The target was a RelE/StbE family addiction module toxin from bacteria.

Target sequence: MDSFDVIISPKALSQLNDYIDYLQYTLLNDQAAYNVWQDALETREQLSKVAGSLKFCAHPQLKKNGYRAIHFMRHRYLMLYRVEGTTAYVDAVYHQLQDYENTFADELKH

Starting nanobody, numbered sequentially along the chain: QVQLVETGGGLVQPGGSLRLSCTASGFSIRFANATWYRQAPGKQRELVAVIRARDGSTNYTDSVRGRFTISRDNTKNMVYLQMNSLKPEDTAVYYCNVDLVDSWGQGTQVTVSS

Backbone model:
């Protein structure tokens, strides 16, 4: 069984928390917030099995740096990650409808 | 900034009690399962206690069952470990962890000796 250690960066966790706060405190939907958190756990588990087999991002800067995306199992979010050895580093979380490849590529320029 | 900080350790005699605290900042622990681990010198880090987010159910490693109690206060964003009837074999650095947080804090040292 292939297995990757999965490390979720503080930035990625903060992004996830911001999405969950919006659901919980702006939309007043505790169940949706709970479901997204649970999906993040399931998506991390799936990533531990498939991290080496998913396609690279299309954006040239992200592809050059080895970034790939895994989509949440039941929600319109995704994790941007890179693989080093047997470890998958999740460096960001975005909503699927955002211009996330350009946004993340711009952040990498600092 | 996402952080977990452990406090409350110290030196106690056998049979004594300590209460450990884990303070989370930069995210809410409301939906996260929480776990205490410990690591004694020369040993691997081992699970001590877990508390689940939604139903509050708990589980413990056998060597601490009946002596330790894990609890949480979501309004204070904290997790606790009440440690009673402490034994020398409980001597370790204690760490808290919550779902999706992959960094470890410095931990808090618990030493049980006469």
């Amino acid at each position: 069984m292939d297995s990757f250690d999965v490390i979720i960066s503080p930035k990625a966790l903060s992004q996830l928390n911001d999405y969950i706060d919006y659901l919980q405190y702006t939309l007043l939907n505790d169940q949706a917030a709970y479901n997204v958190w649970q999906d993040a756990l399931e998506t991390r588990e799936q990533l531990s099995k498939v991290a080496g087999s998913l396609k690279f991002c299309a954006h040239p800067q992200l592809k050059k740096n080895g970034y790939r995306a895994i989509h949440f199992m039941r929600h319109r979010y995704l994790m941007l990650y890179r693989v080093e050895g047997t470890t998958a580093y999740v460096d960001a979380v975005y909503h699927q409808l955002q211009d996330y490849e350009n946004t993340f590529a711009d952040e990498l320029k600092h | 900034q996402v952080q977990l900080v452990e406090t409350g350790g110290g030196l106690v005699q056998p049979g004594g009690s300590l209460r450990l605290s884990c303070t989370a900042s930069g995210f809410s622990i409301r939906f996260a399962n929480a776990t205490w681990y410990r690591q004694a010198p020369g040993k691997q880090r081992e699970l001590v206690a877990v508390i689940r987010a939604r139903d509050g159910s708990t589980n413990y490693t056998d060597s601490v069952r009946g002596r330790f109690t894990i609890s949480r206060d979501n309004t204070k964003n904290m997790v606790y470990l009440q440690m009673n009837s402490l034994k020398p074999e409980d001597t370790a650095v204690y760490y808290c962890n919550v779902d999706l947080v992959d960094s470890w804090g410095q931990g808090t040292q618990v030493t049980v000796s006469s």

Nothing was measured in a lab: every structure and outcome here was a computational prediction.

## Mutant 1: p.Asp102Gly

We began with p.Asp102Gly in the binder's CDR3, which was predicted to weaken binding. The aspartate had rested against target Ile7, hydrogen-bonded to the backbone of Ile8 and formed a salt bridge with Arg44. With glycine, the binder could not be placed reliably, perhaps because it had lost a polar anchor and gained flexibility. The starting design stayed as the baseline.

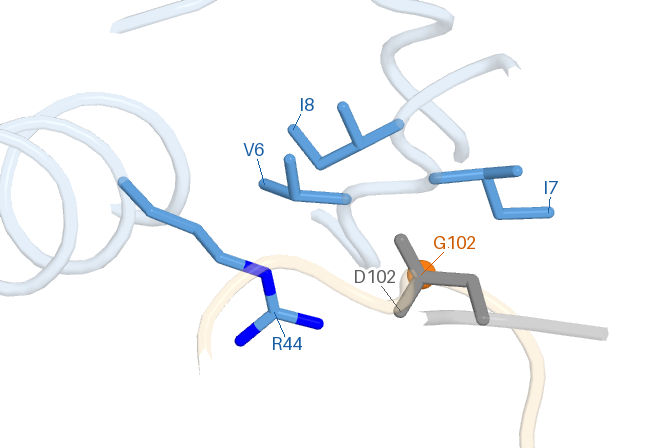
Here p.Asp102Gly is shown with the old side chain in gray, the new residue in orange, and target Val6, Ile7, Ile8 and Arg44 in blue. In every panel, a dashed line is a polar contact in that particular model; the description keeps to bonds found in a majority of the models.

## Mutant 2: p.Asp99Ser/p.Leu100Asp

The CDR3 pair p.Asp99Ser/p.Leu100Asp was computed to be unfavorable. Binder Asp99 had touched target Leu41, while Leu100 lay against both Trp37 and Leu41. No convincing arrangement emerged for the mutant. A charge on that hydrophobic patch was a plausible cause, although the two substitutions were not tested separately.

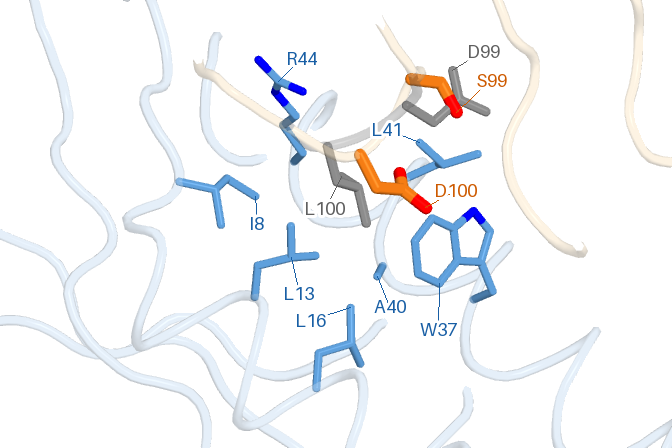
The p.Asp99Ser/p.Leu100Asp mutant is laid onto the earlier pose, near target Leu13, Trp37, Leu41 and Arg44.

## Mutant 3: p.Phe27Tyr/p.Asp99Glu

With p.Phe27Tyr/p.Asp99Glu, the modelled interaction got much stronger. In CDR1, tyrosine kept the ring's contacts with target Leu13 and Asn17 and added a hydrogen bond to Trp37. In CDR3, the longer glutamate still met target Leu41 and now reached Trp37 too.

Nearby, binder Leu100 picked up target Leu13, while binder Phe31 lost its contacts with Ile20 and Gln24 and its backbone hydrogen bond to Trp37. Neither substitution could claim the gain from this comparison alone. Both went into the new baseline.

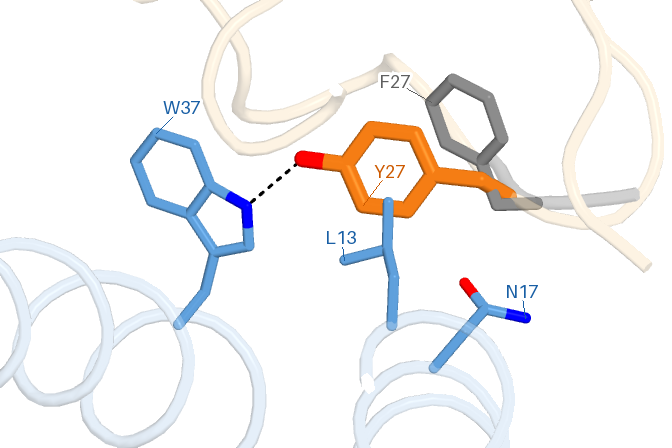
The p.Phe27Tyr substitution appears with target Leu13, Asn17 and Trp37.

## Mutant 4: p.Phe31His

Next came p.Phe31His in CDR1, predicted to destabilize the complex greatly. The phenyl ring had nestled against target Ala33, Tyr34 and Trp37, and with histidine the binder's placement became uncertain. A smaller, more polar ring may have suited that patch poorly as this baseline sat, so Phe31 stayed.

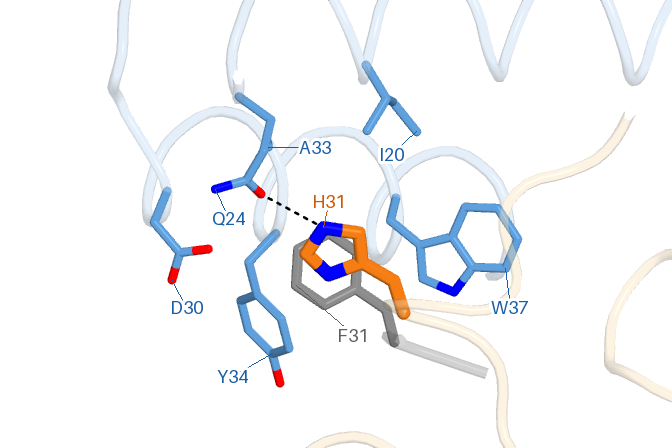
Target Ile20, Ala33, Tyr34 and Trp37 are drawn around p.Phe31His.

## Mutant 5: p.Gly26Lys

The CDR1 substitution p.Gly26Lys was predicted to diminish binding. Glycine had only grazed target Ser14 and Asn17, and lysine merely brushed Asn17, so the contacts did not explain the loss. Possibly the loop needed a backbone shape that comes more easily to glycine.

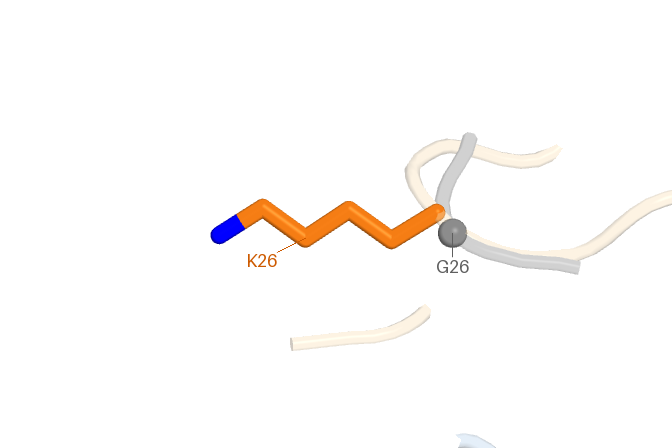
This view shows p.Gly26Lys, with no target residue near enough to draw.

## Mutant 6: p.Tyr27Arg

For p.Tyr27Arg, the modelled interaction became far weaker. Binder Tyr27 had leaned on target Leu13 and Asn17 while hydrogen-bonding to Trp37; the arginine mutant had no dependable pose. Arginine can donate hydrogen bonds, but its flexible, charged side chain was probably a poor replacement for a ring beside leucine.

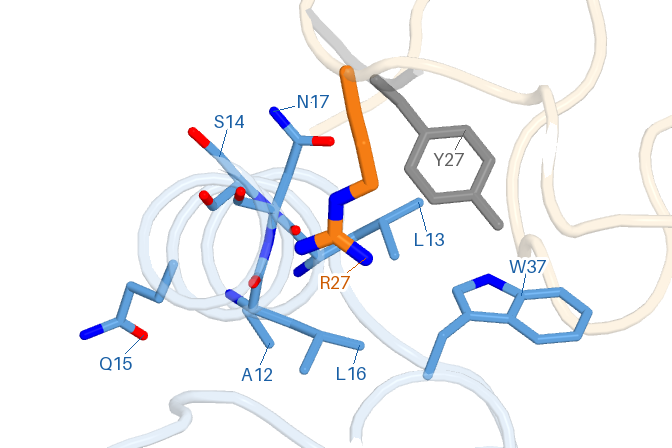
Overlaid on the earlier pose, p.Tyr27Arg is seen with target Leu13, Leu16, Asn17 and Trp37.

## Mutant 7: p.Tyr27Phe

The reversion p.Tyr27Phe was computed to be unfavorable. Phenylalanine still contacted target Leu13 and Asn17 but lacked the hydroxyl that bonded to Trp37. Binder Glu99 also lost touch with that tryptophan. Binder Phe31 regained its backbone hydrogen bond to Trp37, and Leu100 reached target Arg44, without making up the difference. Because Glu99 was retained, this mutant isolated a predicted benefit of the tyrosine hydroxyl in this baseline.

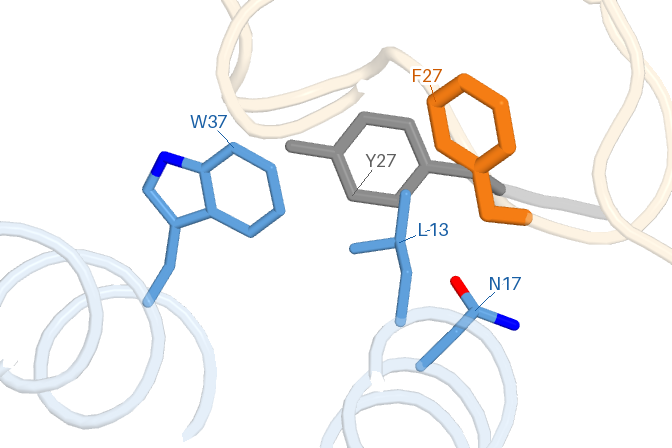
The p.Tyr27Phe substitution is shown beside target Leu13, Asn17 and Trp37.

## Mutant 8: p.Leu100Ile

Back in CDR3, p.Leu100Ile was predicted to weaken binding sharply. Leucine had fitted among target Leu13, Trp37 and Leu41, whereas its isomer left the complex poorly defined. Isoleucine is similarly hydrophobic but branches closer to the backbone, which suggested that this site was sensitive to shape.

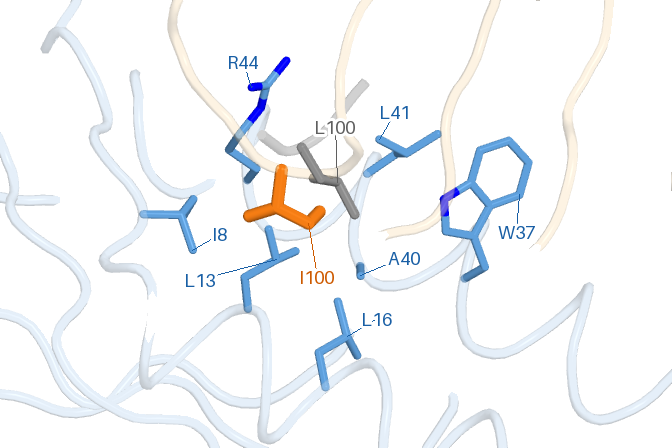
Target Ile8, Leu13, Trp37 and Leu41 frame p.Leu100Ile.

## Mutant 9: p.Arg30Leu/p.Phe31Ser

Together, p.Arg30Leu/p.Phe31Ser were predicted to destabilize the complex severely. In the baseline's CDR1, Arg30 lay against target Gln24, and Phe31 against Ala33, Tyr34 and Trp37. The mutant gave no trustworthy structure to compare. Losing the ring, the positive charge or both could have been responsible.

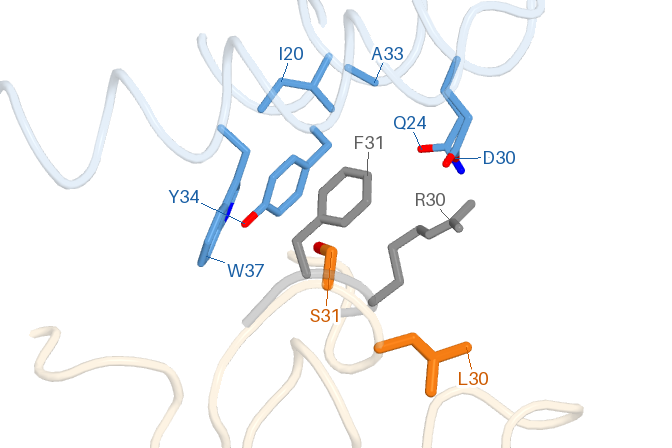
The p.Arg30Leu/p.Phe31Ser mutant is superimposed on the earlier pose, with target Gln24, Ala33, Tyr34 and Trp37.

## Mutant 10: p.Tyr27Gln

A much weaker modelled interaction followed p.Tyr27Gln. Where tyrosine had engaged target Leu13, Asn17 and Trp37, glutamine left the binder without a clear position. As with arginine, the ability to form hydrogen bonds seemed insufficient without the broad aromatic surface.

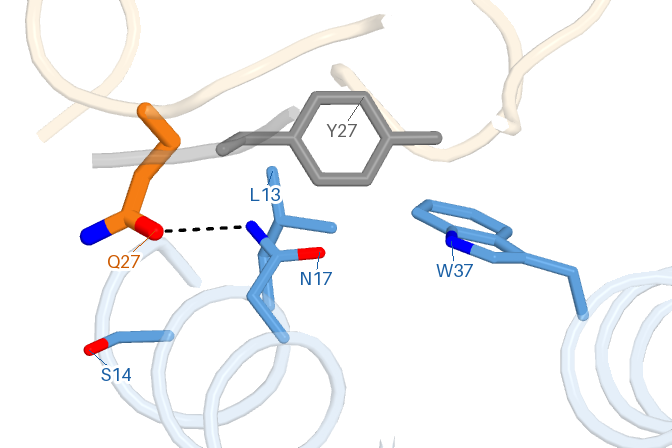
This close-up shows p.Tyr27Gln with target Leu13, Ser14, Asn17 and Trp37.

## Mutant 11: p.Arg30Asp

The charge reversal p.Arg30Asp was computed to be highly unfavorable. Binder Arg30 had contacted target Gln24 in the baseline, and in the starting design it had also formed a salt bridge with target Asp30. The mutant could not be positioned with confidence. A short acidic side chain may have been repelled by that acidic neighbor.

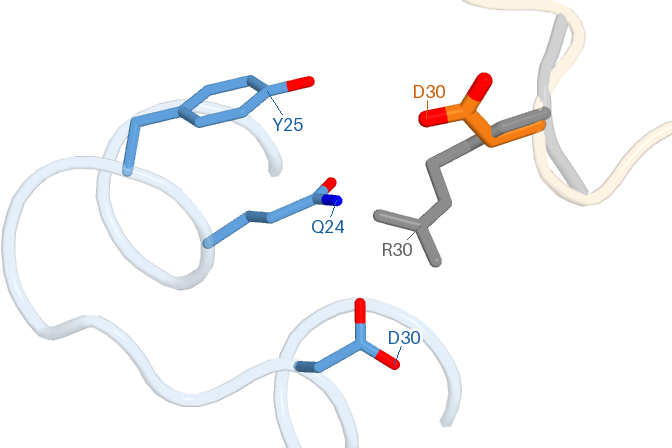
Placed on the earlier pose, p.Arg30Asp appears with target Gln24, Tyr25 and Asp30.

## Mutant 12: p.Phe31Tyr/p.Ala32Val

The CDR1 pair p.Phe31Tyr/p.Ala32Val was predicted to diminish binding greatly. Both original residues had touched target Trp37, with Phe31 also meeting Ala33 and Tyr34. Enlarging them yielded no reliable binding mode. Crowding around the tryptophan was one possibility, but neither substitution could be singled out.

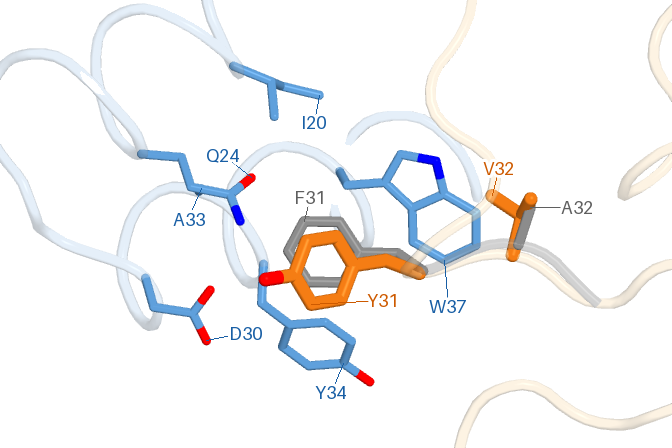
The p.Phe31Tyr/p.Ala32Val mutant is mapped onto the earlier pose beside target Ala33, Tyr34 and Trp37.

## Mutant 13: p.Asp102Asn

With p.Asp102Asn, the modelled interaction got weaker. Asparagine preserved the contact with target Ile7 and the hydrogen bond to the Ile8 backbone, but the neutral amide lost the salt bridge to Arg44. It apparently gave up that attraction without gaining anything in return, and the baseline was unchanged.

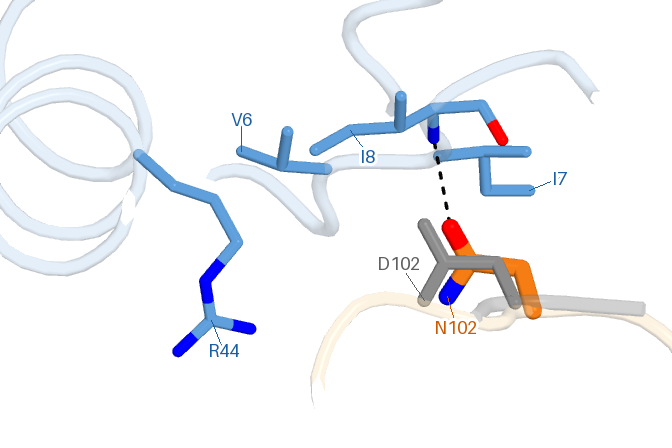
Target Val6, Ile7, Ile8 and Arg44 accompany p.Asp102Asn.

## Mutant 14: p.Tyr27Leu/p.Phe31Ser

The combination p.Tyr27Leu/p.Phe31Ser was predicted to weaken binding drastically. Between them, the binder's rings had covered target Leu13, Asn17, Ala33, Tyr34 and Trp37. The mutant adopted a different pose in which neither replacement held a consistent contact. This fitted a role for the rings in seating CDR1, without separating their contributions.

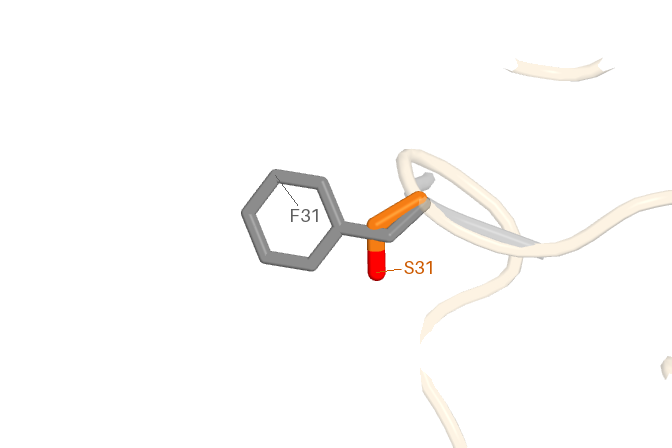
The p.Phe31Ser substitution is shown with the old binder laid onto the new pose and no target residue close enough to draw.

## Mutant 15: p.Asp102Ser

In CDR3, p.Asp102Ser was predicted to boost binding. Like asparagine, serine gave up the salt bridge to target Arg44 while keeping the Ile7 contact and the hydrogen bond to the Ile8 backbone. It also packed against Ile8, however. The charge was therefore dispensable, and a small hydroxyl side chain may have fitted more snugly along this target strand. Ser102 joined the baseline.

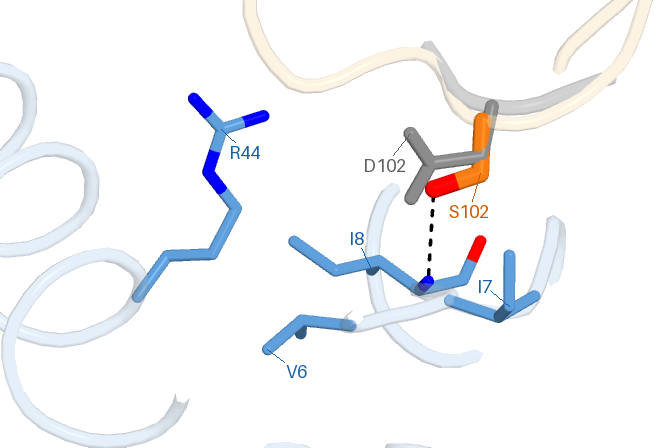
Here p.Asp102Ser is drawn with target Val6, Ile7, Ile8 and Arg44.

## Mutant 16: p.Phe31His

On this baseline, p.Phe31His was predicted to stabilize the complex. The pose shifted: whereas phenylalanine had met target Ala33, Tyr34 and Trp37, histidine lay against Asn17, Ile20 and Trp37. It hydrogen-bonded to target Asp21, which a phenyl ring cannot do, and made a backbone hydrogen bond to Trp37.

Binder Arg30 gained a contact with target Asn17 and a salt bridge to Asp18, and Arg54 in CDR2 paired with target Asp30. In exchange, binder Gln1, Val2 and Tyr27 lost contact with target Pro10, Leu13 and Asn17, respectively.

Recall that the same substitution was computed to be highly unfavorable in mutant 4, which differed from this one only at binder position 102. Serine there may have allowed the shift that gave histidine a polar partner. This time His31 was kept.

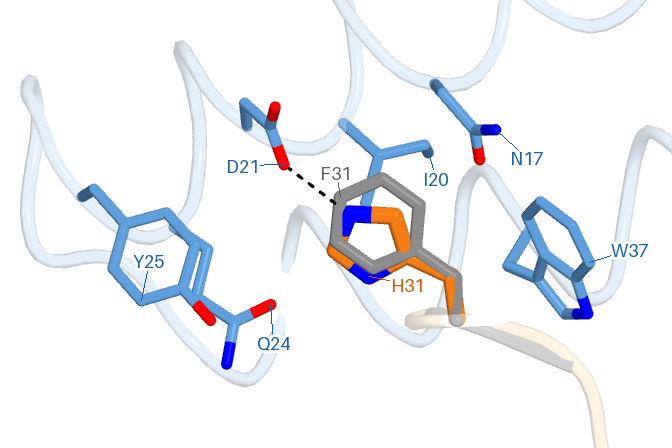
With the old binder laid onto the new pose, p.Phe31His appears among target Asn17, Ile20, Asp21 and Trp37.

## The final design

The best design overall carried p.Phe27Tyr/p.Phe31His/p.Asp99Glu/p.Asp102Ser. Its interface was confidently modelled, and its predicted binding was far stronger than at the start.

Final sequence: QVQLVETGGGLVQPGGSLRLSCTASGYSIRHANATWYRQAPGKQRELVAVIRARDGSTNYTDSVRGRFTISRDNTKNMVYLQMNSLKPEDTAVYYCNVELVSSWGQGTQVTVSS

Some contacts in the final model differed from those seen along the way. Target Trp37 formed a hydrogen bond with binder Glu99 rather than Tyr27, and binder Ser102 bonded to the target backbone at Val6 rather than Ile8.

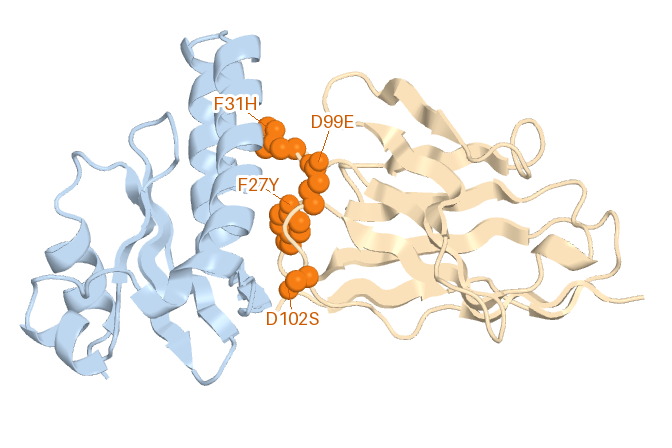
The whole final complex is shown with the target in pale blue, the binder in pale orange and the side chains that differ from the start as orange spheres.

So what did this target want from a binder? The predictions favored close packing on its helical residues Leu13, Trp37 and Leu41. The binder supplied this with leucine at 100 and an aromatic ring, preferably tyrosine, at 27. Ala32 and Glu99 also met Trp37, although neither position was tested alone.

Around that center, the predictions favored polar partners: binder Arg30 for target Asp18 and Asp21, the unvaried Arg54 for target Asp30, and a small hydrogen-bonding serine at 102 for the target strand. Binder position 31 did best with a ring, phenylalanine alongside Asp102 and histidine once Ser102 was present.

The binder changes to avoid, by these predictions, were lysine at 26, a nonaromatic residue at 27, aspartate at 30, isoleucine at 100, and glycine or asparagine at 102. Aspartate at 100 and serine or tyrosine at 31 also fared poorly, though they were only tried in pairs. Each preference held for a particular baseline, and as His31 showed, a rejected substitution could be worth another try after a different part of the interface had changed.